Designing an antibody against a FeoC domain protein

A tryptophan, the largest of side chains, sits on a helix at the site we are looking at, in company with leucines, methionines and a good many charged residues. Our target is an HTH-type FeoC domain-containing transcriptional regulator from Enterobacterales, and our binder is an antibody Fv.

Here is the target: MTLLELRDFVRERKKVSLQDISTAFKADPGVVAGMLEVWVQKGKIRFHQGDAAPKCGGCCGCDKRQGQYYEWL

And here is the starting design: VH: QITLKESGPTLVKPTQTLTLTCTVSGFSLTSYEVHWIRQPPGKALEWLGVIYSTDNKRYNAAFMSRLTITKDNSKNQVVLTMNNMDPVDTATYYCARNLVLIFGFAYWGQGTLVTVSS VL: DIQMTQSPSSLSASVGDRVTITCKASQDIDGDLAWYQQKPGKAPKLLIYDASERLTGVPDRFSGSGYGTDFTFTISSLQPEDIATYFCQQIEYLPLTFGQGTKLEIK

Co-folded model of the target and the binder:
């Protein structure tokens, strides 16, 4: 998984969730987000936090990143 | 030292399949994508496609129906296969690589001229 | 596909002259443009990336500028070893596309 492939993947989809990117590349969302920050800083993509994660009482598979997505600019 | 070198036949008959091998050194194919580019004599460069570190591929739509790019990470080889060659496919074929944060091609093979004729 | 149109297609100049080549993209590519030098029988050599950034080891007489669709490549003082074909490449969109080239000769 390279910076170029990640850029091309986001560009092709226009808008894509962090979860969908992580699933497509079989990569940790934190690693994906860290790499995509290069493109955010270059102004190629925009990060969106999305809505707050649902509450589930602490033992569910709540993922604070489920609403997060990237937009090709 | 990063190097790329194209190898394969220099003469191919019309309708035959071309197979070219790009042998790389000084970097891992698990870390970098490799591109194939050709240049017909006296004409502009044409991008053919890329194979990413993940083994995912993207092809130029103009060649997509007859083009396959594969690789063997352990042999440091990227292989171009192009079916149904025609005299218009006569060109110098290059493999190339970008830098980490620079997306122009900083590393090129020397190129191999492939002539398609009877 | 994004077309890259260079002007002029050929150019003749004297040693010491300022040389300017333009490249126009058929759509906005931000600053995602590279410039190459190619001598006969050789692979292209990358000179400029991100429209204006010189690759390490490239002489400072070579420069680039532009953003969006209109780009310029300049040799501030032409040297005899600068005889070559020069061309641009956009790297924003697939397929990657190249200008047709500008053949530069010394008078």
């Amino acid at each position: 998984m390279t910076l170029l492939e990640l850029r091309d993947f986001v560009r092709e989809r226009k808008k894509v969730s962090l979860q969908d990117i992580s699933t497509a590349f079989k990569a940790d969302p934190g690693v994906v987000a860290g790499m995509l920050e290069v493109w955010v800083q270059k102004g190629k993509i925009r990060f969106h936090q999305g809505d707050a994660a649902p509450k589930c009482g602490g033992c569910c598979g709540c993922d604070k990143r489920q609403g997060q997505y990237y937009e090709w600019l | 030292q990063i190097t790329l070198k194209e190898s394969g036949p220099t003469l191919v008959k019309p309708t035959q399949t071309l197979t070219l091998t790009c042998t790389v050194s000084g970097f891992s194919l698990t870390s970098y994508e490799v591109h194939w580019i050709r240049q017909p004599p006296g004409k502009a460069l044409e991008w053919l496609g890329v194979i990413y570190s993940t083994d995912n591929k993207r092809y130029n739509a103009a060649f997509m129906s007859r083009l396959t790019i594969t690789k063997d990470n352990s042999k440091n080889q990227v292989v171009l296969t192009m079916n149904n060659m025609d005299p218009v496919d006569t060109a110098t074929y290059y493999c190339a690589r970008n830098l980490v944060l620079i997306f122009g091609f900083a590393y090129w093979g020397q190129g191999t001229l492939v002539t398609v004729s009877s | 596909d994004i077309q890259m149109t260079q002007s002029p297609s050929s150019l003749s100049a004297s040693v010491g002259d300022r040389v300017t080549i333009t490249c126009k993209a058929s759509q906005d590519i931000d600053g995602d443009l590279a410039w190459y030098q190619q001598k006969p029988g050789k692979a292209p050599k990358l000179l400029i990336y991100d429209a204006s950034e010189r690759l390490t080891g490239v002489p400072d007489r070579f420069s680039g500028s532009g953003y969006g669709t209109d780009f310029t490549f300049t040799i501030s003082s032409l040297q005899p070893e600068d005889i070559a074909t020069y061309f641009c490449q956009q790297i924003e969109y697939l397929p990657l596309t190249f200008g047709q080239g500008t053949k530069l000769e010394i008078k």

Every structure and binding outcome here is a computational prediction, and none has been measured. Numbering runs sequentially along each chain, and antibody residues are marked heavy or light.

At the outset, the heavy chain covers the target's N-terminal stretch, with heavy F103 lying against target L4 and W39. Acidic light-chain residues pair with target K42 and K44. Each trial makes one or more swaps in the current lead, the best design so far.

1. We begin with heavy S53H/V100N, which is predicted to destabilize the complex. In the starting design, heavy S53 hydrogen-bonds to the backbone of target M1, and heavy V100 grazes target L3. The variant cannot be placed reliably, so we cannot say which swap is responsible. We keep the starting design.

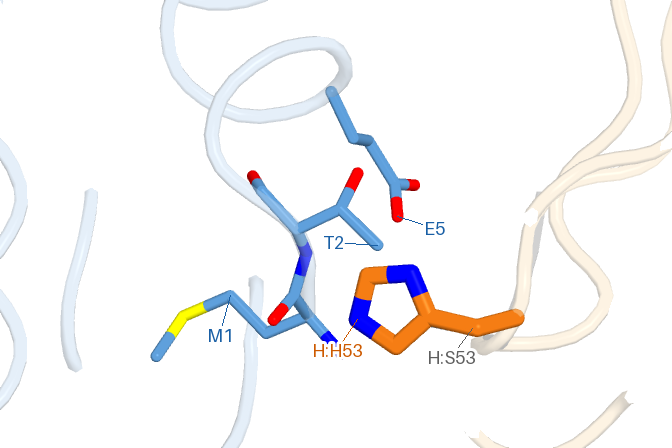
Heavy S53H is laid onto the earlier pose near target M1, T2 and E5, with the old side chain gray, the new one orange and the target residues blue. Only one of the repeated predictions is pictured each time, with dashes for its possible hydrogen bonds; some don't hold up in repeat predictions, and the text doesn't count them.

2. Heavy F103P with light E92D is predicted to bind more tightly than the current lead. The proline gives up the ring's packing against target L4 and W39. The shorter acid at light 92 loses target W72 but keeps its salt bridge to target K44 and its backbone hydrogen bond to target R11. The antibody also shifts, bringing the backbones of heavy S31 and target M1 together while some other contacts lapse. Perhaps the new seating outweighs the lost packing, though neither swap can claim that alone. Both carry forward.

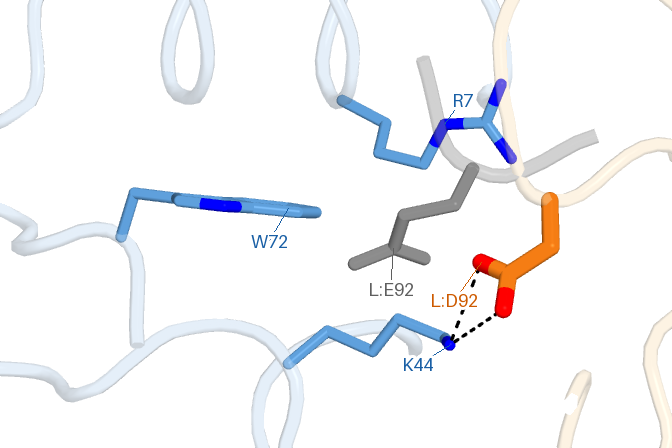
Light E92D is shown with target R7, K44 and W72.

3. Relative to the current lead, heavy L101I is expected to bind worse. The leucine, in CDR-H3, nestles against target L3 and M35, whereas isoleucine only brushes L3. The two are the same size and similarly hydrophobic, so the likely issue is shape: isoleucine branches closer to the backbone and seems to fit this patch less well. Leucine stays.

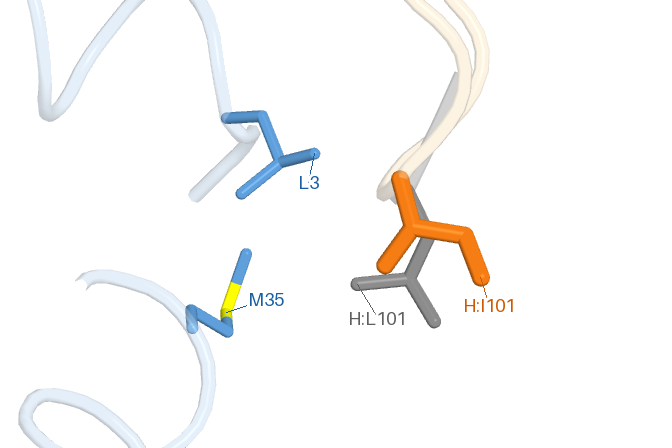
Heavy L101I is shown with target L3 and M35.

4. The binder with heavy H35W and light I91A is predicted to underperform the current lead by a wide margin. Both positions face target L4, which light I91 presses against and heavy H35 just reaches. Alanine may leave a gap and tryptophan may crowd the spot, but no dependable pose emerges to tell us. We keep neither.

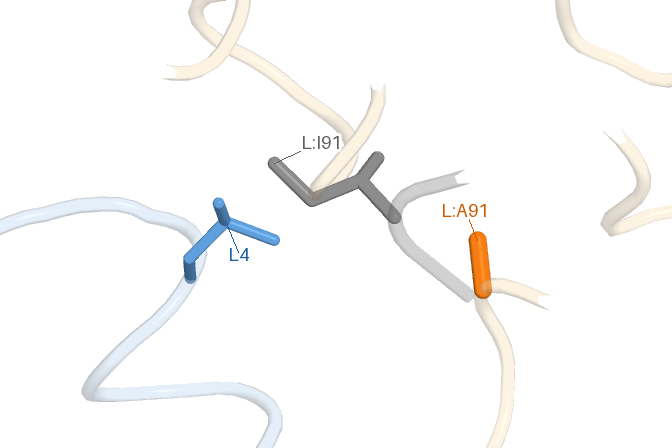
Light I91A is shown beside target L4.

5. Heavy Y32F/E33Y/S53Y is computed to destabilize the complex severely. In the current lead, heavy Y32 rests on target T2, heavy E33 hydrogen-bonds to that threonine, and heavy S53 hydrogen-bonds to target E5. Removing heavy E33 should ease its repulsion with target E5, but two new tyrosines may be too bulky for this polar network. The variant's placement is uncertain, and we drop all three swaps.

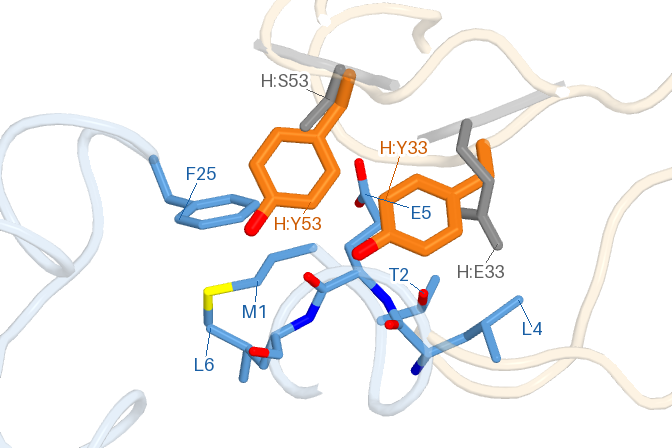
Heavy E33Y/S53Y is laid onto the earlier pose among target residues including M1, T2, E5 and F25.

6. Heavy Y32A with light D32Q/Y93G gives a binder modelled as tighter than the current lead. Light 32 trades salt bridges with target K42 and K44 for packing against target W39, a surface that a neutral glutamine may suit better than an acid would. Heavy 32 keeps only glancing contacts, and light 93 skims target R11 as before. We cannot divide the credit, and all three carry forward.

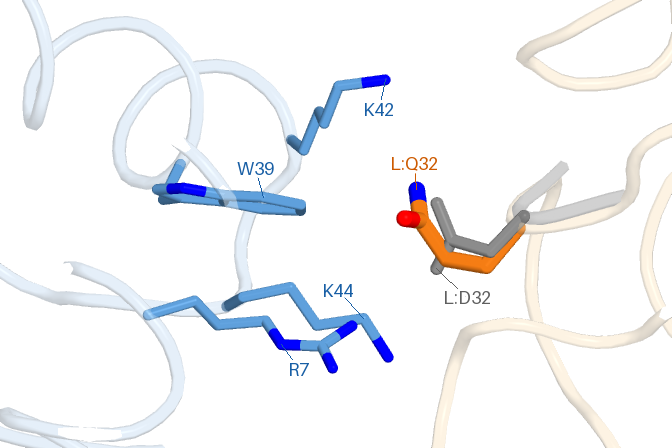
Light D32Q is shown with target R7, W39, K42 and K44.

7. Compared with the current lead, heavy L99G is predicted to bind better. Leucine and glycine alike hardly reach target T2, so the contacts do not explain the gain. Glycine may let CDR-H3 settle more comfortably, but that is a guess. The swap carries forward.

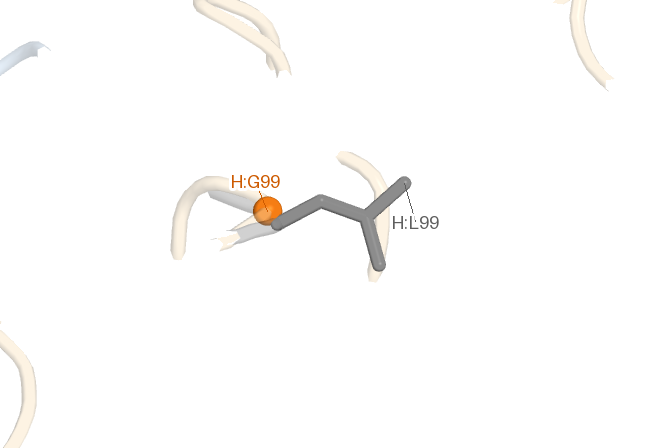
Heavy L99G is shown with no target residue close enough to draw.

8. The binder with heavy A32N and light D30Q/I91D falls far short of the current lead in predicted binding. Light D91 forms salt bridges with target R7 and R11, but the isoleucine's packing on target L4 is gone. Light Q30 leaves target K44 for L73, and heavy 32 remains marginal. The pose shifts too, breaking the backbone bond between heavy S31 and target M1. The new charge pairs apparently cannot repay these losses, and the current lead stands.

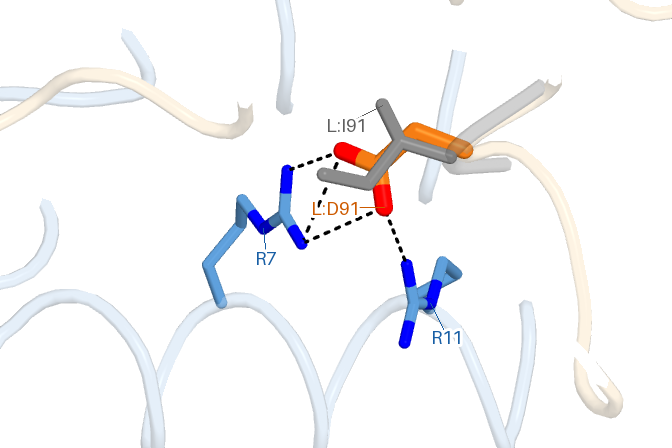
Light I91D is shown with target R7 and R11, with the old binder laid onto the new pose.

9. Heavy Y52N/G99H is predicted to destabilize the complex greatly. Heavy Y52 lies across target E5 and D8 and hydrogen-bonds to D8, while the shorter asparagine reaches only E5. Histidine at heavy 99 adds no real contact, and light I91 slips off target L4. Losing the hold on target D8 and restoring bulk at heavy 99 could both matter. Neither swap is kept.

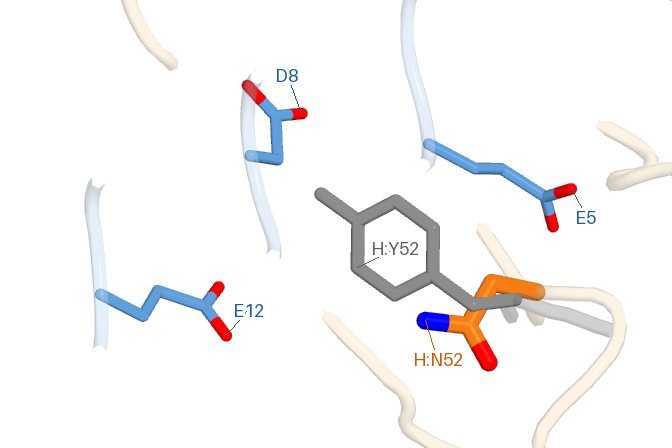
Heavy Y52N is shown with target E5, D8 and E12.

10. Heavy L101Q/P103Q is expected to bind far more loosely than the current lead. Heavy P103 has only faint contacts to lose, but heavy L101 covers target L3 and M35, a greasy patch that a polar amide probably suits poorly. With two swaps and no trustworthy pose, that remains an inference. We discard both.

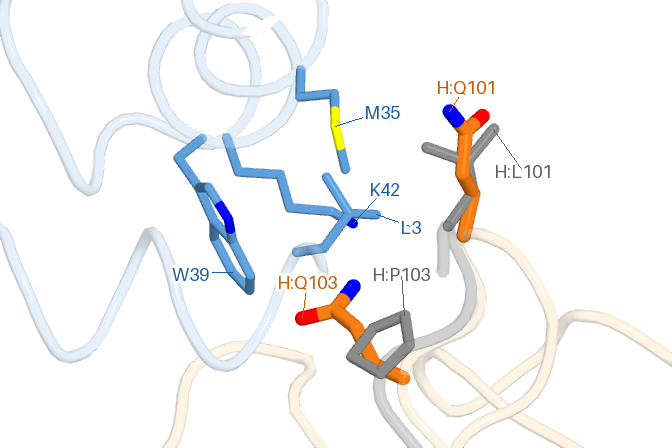
Heavy L101Q/P103Q is shown with target L3, M35, W39 and K42.

11. Relative to the current lead, light I91W is predicted to bind much worse. The isoleucine sits against target L4 while its backbone hydrogen-bonds to target R7, and with tryptophan the antibody finds no convincing position. Alanine and aspartate also fare badly here, though alongside other swaps, which suggests a space fitted to a medium-sized hydrophobic side chain. Isoleucine stays.

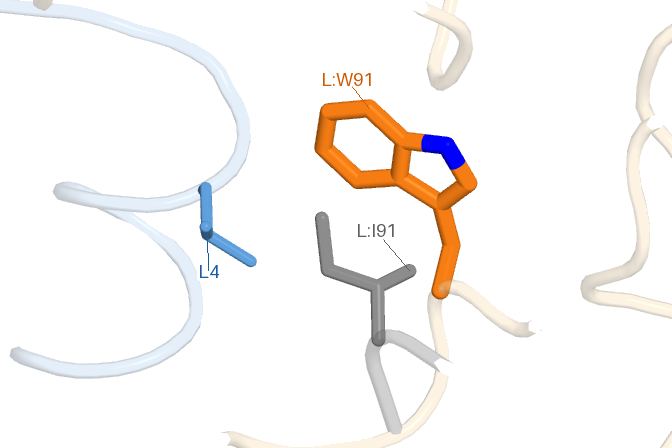
Light I91W is shown beside target L4.

12. The binder with light D92N roughly matches the current lead in predicted binding. Asparagine keeps the backbone hydrogen bond to target R11 and loses the salt bridge to target K44, while light Q32 gains a hydrogen bond to target R7. That new bond may compensate, or the charge may matter little because light D30 also pairs with the lysine. We stay with aspartate.

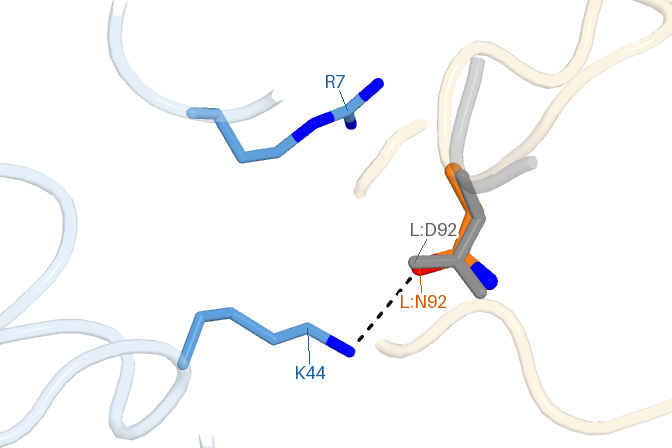
Light D92N is shown with target R7 and K44.

13. Heavy P103D is computed to destabilize the complex sharply. Proline only skims target L3, W39 and K42, whereas aspartate lies against W39 and forms a salt bridge with K42, so the contacts alone would mislead us. Possibly proline holds the loop in a useful shape, or the acid pays heavily for shedding water beside the tryptophan. Proline stays.

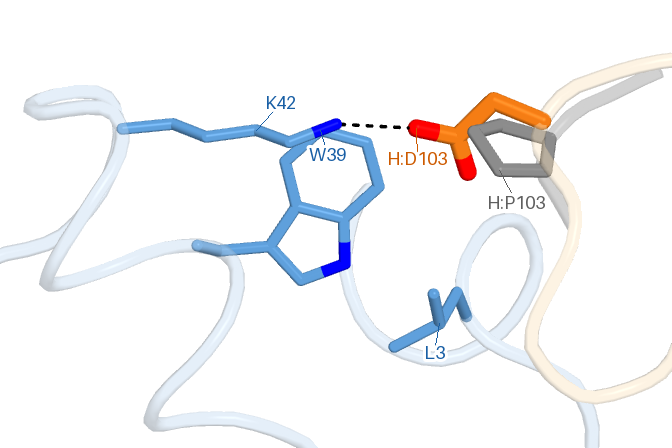
Heavy P103D is shown with target L3, W39 and K42.

14. Heavy S31D/T54S is modelled as a far looser binder than the current lead. Heavy S31 bonds backbone to backbone with target M1, and heavy T54 leans on target F25. Serine lacks threonine's methyl group, and another acid may be unwelcome near target E5, but the variant's pose is too uncertain to check either idea. We keep neither swap.

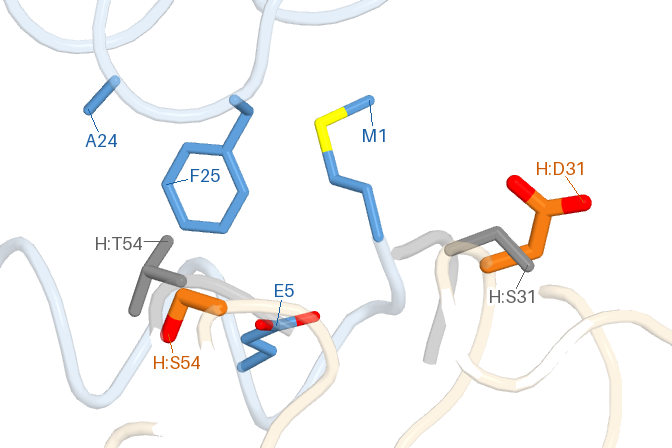
Heavy S31D/T54S is shown with target M1, E5, A24 and F25.

15. Against the current lead, heavy S31N/Y52R with light L94W is predicted to bind worse. Target D8 gains a salt bridge from heavy R52, in place of the tyrosine's hydrogen bond, plus packing and a hydrogen bond from light W94. However, heavy 31 and heavy V100 lose their backbone bonds to target M1 and L3, and heavy N98 comes away from target L4. The gains seem not to cover this loss of grip on the N-terminus, and the current lead stands.

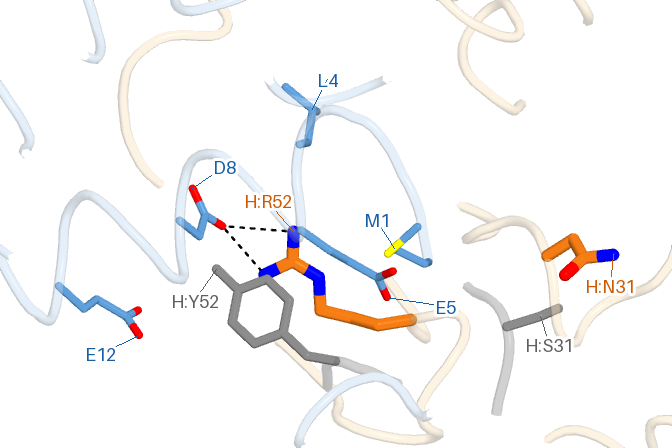
Heavy S31N/Y52R is shown with target M1, L4, E5, D8 and E12.

The best design overall is therefore the one from trial 7, carrying heavy Y32A/L99G/F103P and light D32Q/E92D/Y93G. It is predicted to bind far better than the start, and its interface is modelled with confidence.

Here is its sequence: VH: QITLKESGPTLVKPTQTLTLTCTVSGFSLTSAEVHWIRQPPGKALEWLGVIYSTDNKRYNAAFMSRLTITKDNSKNQVVLTMNNMDPVDTATYYCARNGVLIPGFAYWGQGTLVTVSS VL: DIQMTQSPSSLSASVGDRVTITCKASQDIDGQLAWYQQKPGKAPKLLIYDASERLTGVPDRFSGSGYGTDFTFTISSLQPEDIATYFCQQIDGLPLTFGQGTKLEIK

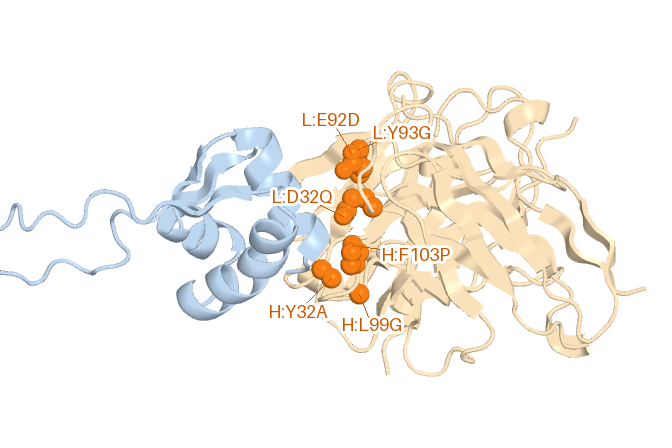
The whole final complex is shown with the target pale blue, the binder pale orange and the side chains that differ from the start as orange spheres.

So what does this target want from a binder? The predictions favor well-fitted aliphatic side chains on its hydrophobic patch: leucine at heavy 101 for target L3 and M35, and isoleucine at light 91 for target L4. They also favor glycine at heavy 99 and proline at heavy 103, perhaps for loop shape, since neither makes much contact.

On less direct evidence, they favor keeping the polar network along the target's N-terminal stretch, with heavy S31 on M1, heavy E33 on T2, heavy S53 on E5 and heavy Y52 on D8, and with heavy T54 against target F25 nearby. Light Q32 covers target W39. Around these, heavy R58 pairs with target E12, light D50 with target K42 and light D30 with target K44, while light 92 accepts either aspartate or asparagine.

The predictions argue against great bulk at light 91, a differently branched side chain at heavy 101 and an acid at heavy 103. They also caution against chasing salt bridges, since at this site a design can gain one and still lose predicted affinity.